Student: The target is a DUF4926 domain-containing protein: MNLLQAYEVVDSIYLLILDSAGKKALVVDTTDNGSVALLFETYEEETKVLNIAYNDRWNAIEVTVGVE

The starting minibinder is: QSEYEVMILLKDNISAEDAAKLIKEEENAVATPFDGGKNKNSIVTIKAPTKKQVKKIAKKLGVDEKKIEMTLDLVDILKKKNQ

Modelled complex:
């Protein structure tokens, strides 16, 4: 599954993005066009999704993205 | 020890110039302009953060408290993975 596919199917206000290959983290507000634009400026739409997990403190989806 | 990069989108009323003035003494933060389409925003990139440093910088820049707390949780996750 790629990042765009994950973005389209997750149903949370916030996405918590973790970079498995590096040390980057990003909080995405899916209701804010600028925040979504930053997500796809940081990672290509075709970026592989390695894991999706639920964060119950924030009722948000954690998405781990990777580089091959 | 490894550095961590945290990116925070700033409110659309804060230019990169204004953000840079607010953080000029912070060696762990850089503000850059960002064109989000409808709005022209700025981002701040914070490298090698402790939770205290992230919170201090984000508060100077007027970042929403909920967004600050989510960012701090991500910093904790990254630190644990790289220990």
């Amino acid at each position: 599954m790629n990042l765009l596919q994950a973005y389209e199917v997750v149903d949370s206000i916030y996405l918590l993005i973790l970079d498995s290959a590096g040390k980057k983290a990003l909080v995405v507000d899916t209701t804010d066009n600028g925040s979504v634009a930053l997500l796809f400026e940081t990672y290509e739409e075709e970026t592989k999704v390695l894991n999706i997990a639920y964060n119950d403190r924030w009722n948000a989806i954690e998405v781990t993205v990777g580089v091959e | 020890q490894s550095e961590y990069e945290v990116m925070i989108l700033l409110k659309d009323n804060i230019s990169a110039e204004d953000a840079a003035k607010l953080i000029k003494e912070e060696e762990n933060a850089v503000a850059t302009p960002f064109d989000g389409g409808k709005n022209k925003n700025s981002i701040v990139t914070i490298k090698a953060p402790t939770k205290k440093q992230v919170k201090k910088i984000a508060k100077k820049l007027g970042v929403d408290e909920k967004k600050i707390e989510m960012t701090l949780d991500l910093v904790d996750i990254l630190k644990k993975k790289n220990q």

Everything said here about structures and binding comes from computational prediction, not measurement. What happens on changing the binder's lysine 67 to isoleucine?

Tutor: Lys67, in helix 3, only grazes the target's Val27. The modelled interface improves, and this mutant becomes the parent sequence. Ile67 rests against target Tyr14 and Val27, whose nonpolar surfaces probably suit a branched hydrocarbon better than a flexible, charged side chain.

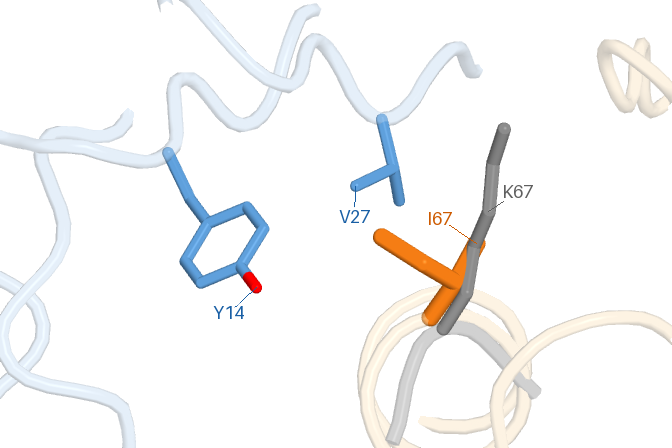
Lysine 67 to isoleucine beside target Tyr14 and Val27, with the old side chain gray, the new one orange and target residues blue. The close-ups each come from a single predicted structure, whose polar contacts are dashed; the text follows the consensus of the predictions, so the two can differ.

Student: What about threonine 71 to phenylalanine with leucine 74 to tyrosine?

Tutor: In helix 3, Thr71 brushes target Val27, while Leu74 covers Leu16, Leu18 and Ala25. Here the modelled interface deteriorates. Both rings reach Val27, and Tyr74 keeps leucine's partners, but binder Ile77 leaves target Leu18. The added bulk may unseat the helix.

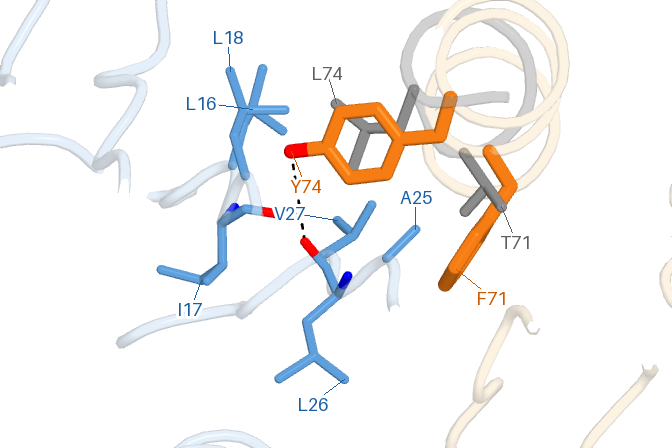
Threonine 71 to phenylalanine and leucine 74 to tyrosine, near target Leu16, Leu18, Ala25 and Val27.

Student: And lysine 66 to isoleucine with isoleucine 77 to leucine?

Tutor: Along the same helix, Lys66 meets target Tyr14 and Trp58, and Ile77 meets Leu18. The modelled interface deteriorates sharply. The mutant cannot be placed reliably, so there are no contacts to show which replacement is responsible.

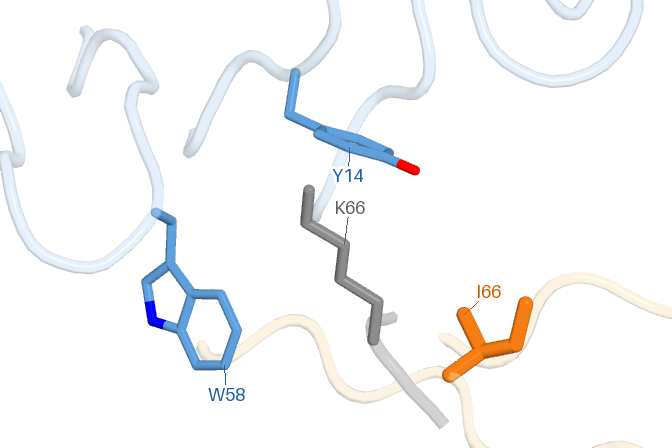
Lysine 66 to isoleucine, overlaid on the parent's pose beside target Tyr14 and Trp58.

Student: How does tyrosine 4 to alanine with glutamate 5 to tyrosine fare?

Tutor: Tyr4, in a loop, leans on target Lys23. Glu5, in strand 1, forms backbone hydrogen bonds with target Lys23 and Ala25. With this pair, the modelled interface deteriorates. Tyr5 keeps those bonds and touches target Lys24, but Ala4 hardly reaches Lys23. Lost packing at position 4 may contribute, though the replacements are not separated.

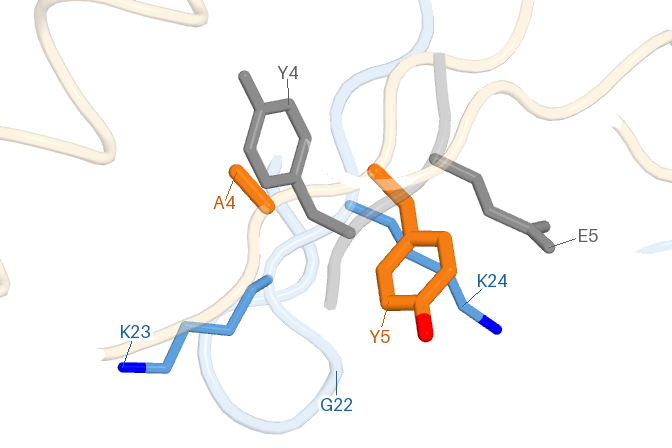
Tyrosine 4 to alanine and glutamate 5 to tyrosine, near target Gly22, Lys23 and Lys24.

Student: What does leucine 9 to glutamate do?

Tutor: Leu9, in strand 1, lies against Gly34, Ser35 and Leu38 of a target helix. The modelled interface deteriorates greatly. Glu9 still touches Ser35 but sits near target Asp32, so repulsion between like charges probably compounds the loss of nonpolar packing.

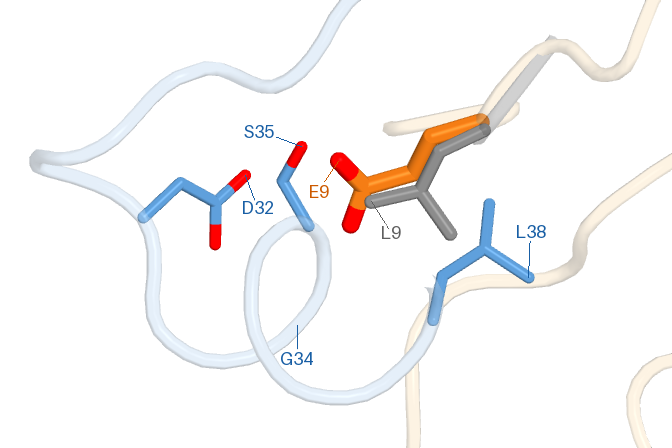
Leucine 9 to glutamate, near target Asp32, Gly34, Ser35 and Leu38.

Student: And leucine 78 to histidine?

Tutor: Leu78, late in helix 3, nestles among target Leu18, Gly22, Lys24 and Ala25. This mutant's modelled interface deteriorates. His78 merely skims target Asp19 and Lys23, suggesting that a flat, polar ring fills leucine's place poorly.

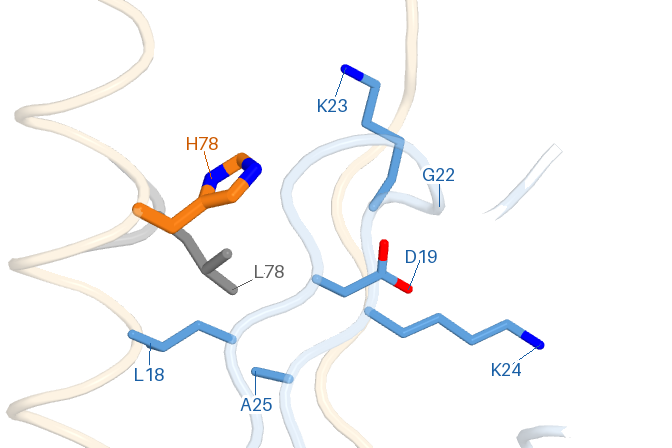
Leucine 78 to histidine, near target Leu18, Asp19, Lys23 and Ala25.

Student: What about isoleucine 77 to tryptophan?

Tutor: Ile77 sits against target Leu18. The result is a large deterioration of the modelled interface. Trp77 scarcely contacts Leu18, and binder Glu5 loses its backbone bonds to target Lys23 and Ala25. The bulky ring may shift the binder enough to disturb the strand pairing.

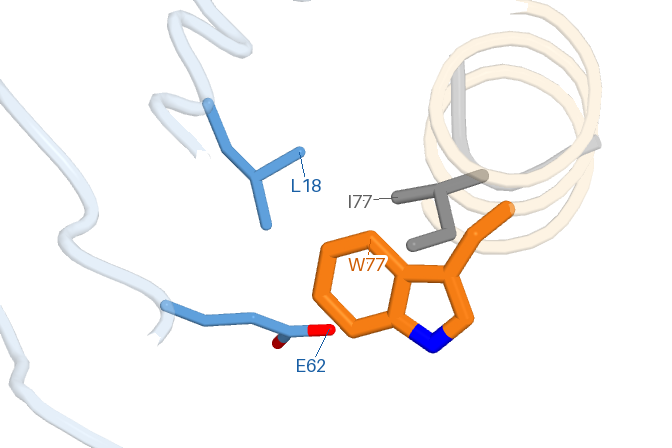
Isoleucine 77 to tryptophan, near target Leu18 and Glu62.

Student: Suppose leucine 9 to arginine comes with leucine 78 to phenylalanine?

Tutor: Leu9 contacts target Gly34, Ser35 and Leu38, and Leu78 the patch around Leu18 and Ala25. The modelled interface deteriorates markedly. Arg9 forms a salt bridge with target Asp32, but Phe78 moves to target Ser20 and Lys23, and the backbone bonds of binder Glu5 disappear. The new charge pair apparently cannot offset those changes.

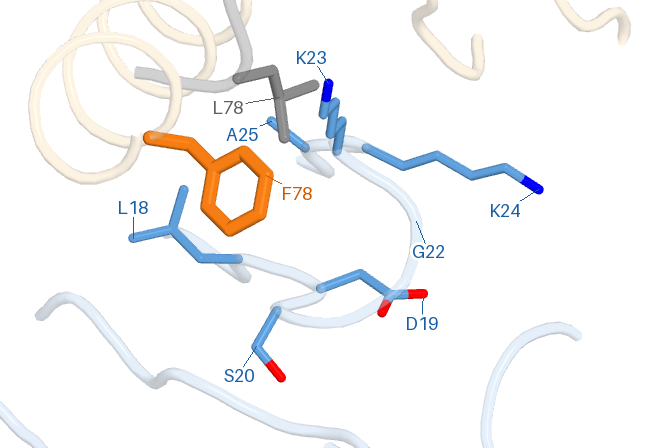
Leucine 78 to phenylalanine, near target Leu18, Ser20, Lys23 and Ala25.

Student: What comes of isoleucine 67 to tryptophan?

Tutor: Ile67 lies on target Tyr14 and Val27. Relative to the parent sequence, the modelled interface deteriorates. Trp67 keeps both partners and adds target Val28 and Asp29, yet binder Glu5 loses its bond to target Ala25. Accommodating the ring may strain the pairing, so broader contact need not mean a better fit.

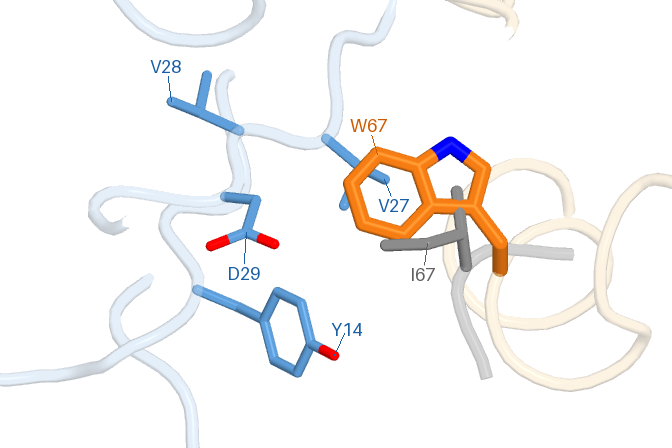
Isoleucine 67 to tryptophan, near target Tyr14, Val27, Val28 and Asp29.

Student: And methionine 70 to valine with leucine 78 to glutamate?

Tutor: Met70, in helix 3, reaches among target Tyr14, Leu16, Val27 and Trp58, while Leu78 covers the Leu18 and Ala25 patch. The modelled interface deteriorates severely, leaving no trustworthy arrangement of the chains. Valine is shorter and less suited to helices, and glutamate brings charge to a nonpolar site, so either could be responsible.

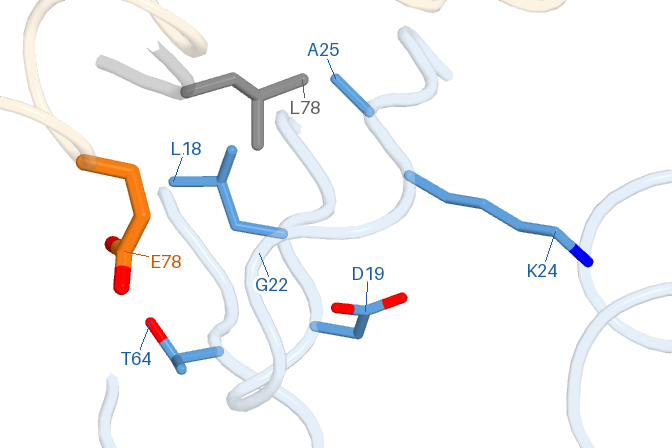
Leucine 78 to glutamate, overlaid on the parent's pose near target Leu18, Asp19, Lys24 and Ala25.

Student: How about threonine 71 to aspartate?

Tutor: Thr71 makes only glancing contact with target Val27. The modelled interface deteriorates by a wide margin, and the binder's placement becomes uncertain. Contacts do not explain this, though aspartate could weaken the helix or be costly to bury beside valine.

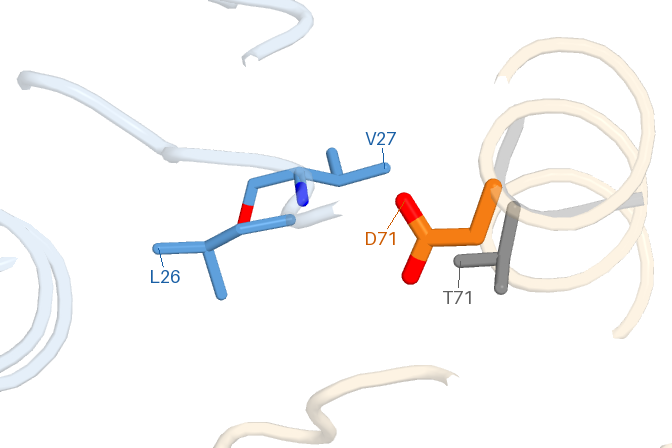
Threonine 71 to aspartate, overlaid on the parent's pose near target Leu26 and Val27.

Student: What about tyrosine 4 to leucine with lysine 66 to isoleucine?

Tutor: Tyr4 touches target Lys23, and Lys66 lies against Tyr14 and Trp58. The modelled interface improves, so both replacements join Ile67 in the parent sequence. Leu4 contacts target Lys23 and Lys24, while Ile66 keeps the same aromatic partners. Binder Leu74 also trades target Leu16 for Ile17 and Leu26. Leucine may suit the lysines' hydrocarbon stems, and isoleucine the rings, but neither can be credited alone. Since Ile66 is tolerated here, Leu77 becomes the likelier cause of the earlier deterioration when those two are paired.

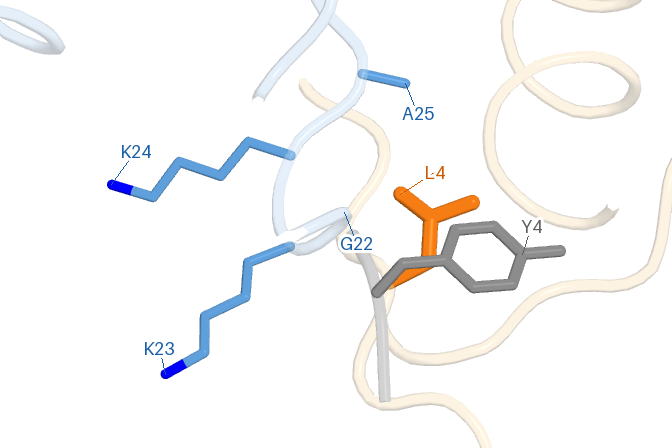
Tyrosine 4 to leucine, near target Gly22, Lys23, Lys24 and Ala25.

Student: What happens with methionine 70 to lysine?

Tutor: Met70 still sits among target Tyr14, Leu16, Val27 and Trp58. Against the new parent sequence, the modelled interface deteriorates steeply. No dependable placement emerges, plausibly because this hydrophobic cluster offers nothing to balance a buried charge.

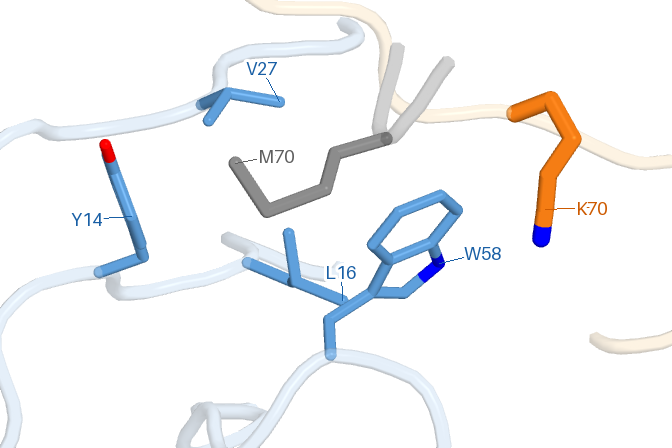
Methionine 70 to lysine, overlaid on the parent's pose among target Tyr14, Leu16, Val27 and Trp58.

Student: And leucine 4 to lysine with leucine 78 to phenylalanine?

Tutor: Leu4 rests on target Lys23 and Lys24, and Leu78 on Leu18 and Ala25. The modelled interface deteriorates greatly, and the complex is too uncertain to read contacts from. Lys4 might be repelled by the target's lysines, and Phe78 might fit poorly, but neither effect is isolated.

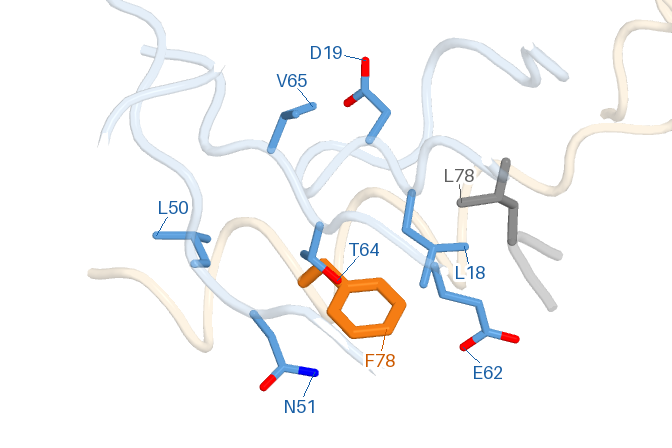
Leucine 78 to phenylalanine, overlaid on the parent's pose near target Leu18, Asp19, Glu62 and Thr64.

Student: How does leucine 4 to phenylalanine with glutamate 5 to glycine fare?

Tutor: Leu4 touches target Lys23 and Lys24, while Glu5 bonds to the backbone of Lys23 and Ala25. For this mutant, the modelled interface deteriorates. Gly5 preserves the bonds, but Phe4 contacts only Lys23, and binder Leu78 leaves target Leu18. The ring may fit less well, or glycine may loosen the strand.

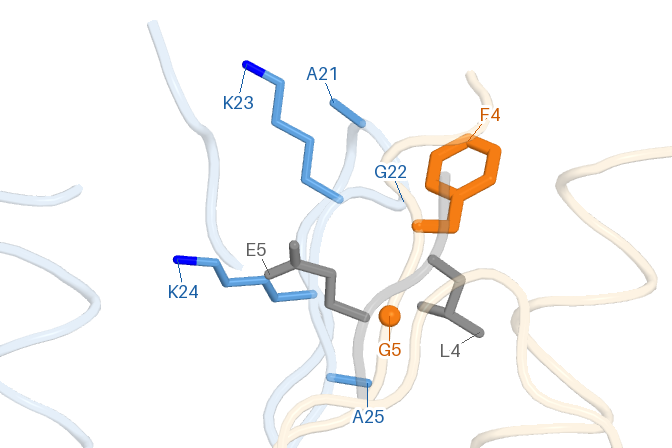
Leucine 4 to phenylalanine and glutamate 5 to glycine, near target Lys23, Lys24 and Ala25.

Student: What about phenylalanine 34 to lysine with methionine 70 to phenylalanine?

Tutor: Phe34, in strand 2, lies on the target helix at Ala37, Leu38 and Glu41, and Met70 contacts target Tyr14, Leu16, Val27 and Trp58. The modelled interface deteriorates sharply, with no credible binding position. Lysine may give up useful packing on the helix, or a rigid ring may not fit where flexible methionine does.

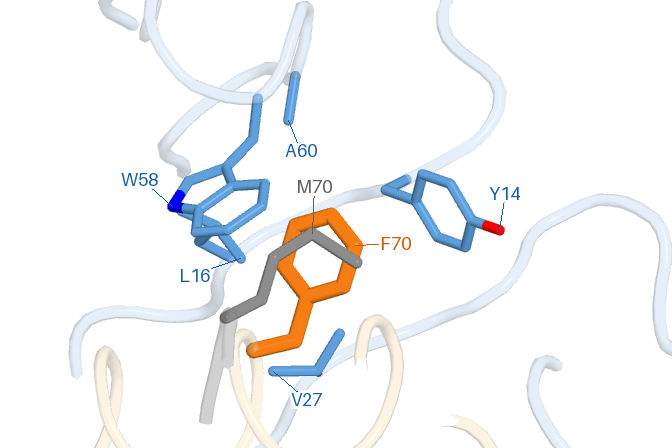
Methionine 70 to phenylalanine, overlaid on the parent's pose among target Tyr14, Leu16, Val27 and Trp58.

Student: Which design comes out best overall?

Tutor: The one combining tyrosine 4 to leucine, lysine 66 to isoleucine and lysine 67 to isoleucine. Its modelled interface improves greatly over the start and is predicted with confidence. Its sequence is: QSELEVMILLKDNISAEDAAKLIKEEENAVATPFDGGKNKNSIVTIKAPTKKQVKKIAKKLGVDEIIIEMTLDLVDILKKKNQ

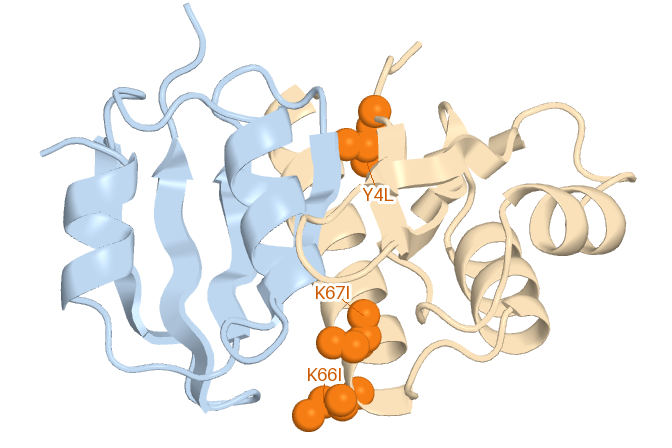
The whole final complex, with the target pale blue, the binder pale orange and side chains that differ from the start as orange spheres.

Student: So what does this target want from a binder?

Tutor: The predictions favor a helix with a face of medium-sized, nonpolar side chains. Binder Ile66 and Ile67 lie by target Tyr14, Met70 sits among target Tyr14, Leu16, Val27 and Trp58, and binder Leu74, Ile77 and Leu78 gather around target Leu18. Alongside them, binder Asp73 forms a salt bridge with target Arg57, although no mutant tests it.

They also favor a strand paired with the target's backbone, with binder Glu5 bonding to target Lys23 and Ala25, and binder Met7 to Ala25 as well. Nearby, leucine appears to suit position 4, while the binder's hydrophobic Leu9, Phe34 and Ile43 cover the target helix.

The predictions argue against glutamate at binder position 9, lysine at 70, aspartate at 71, histidine at 78 and tryptophan at 67 or 77. Other aromatic replacements along helix 3 also look unfavorable, though they appear only in pairs. What the predictions favor is close-fitting, nonaromatic packing on that helix that leaves the backbone pairing intact.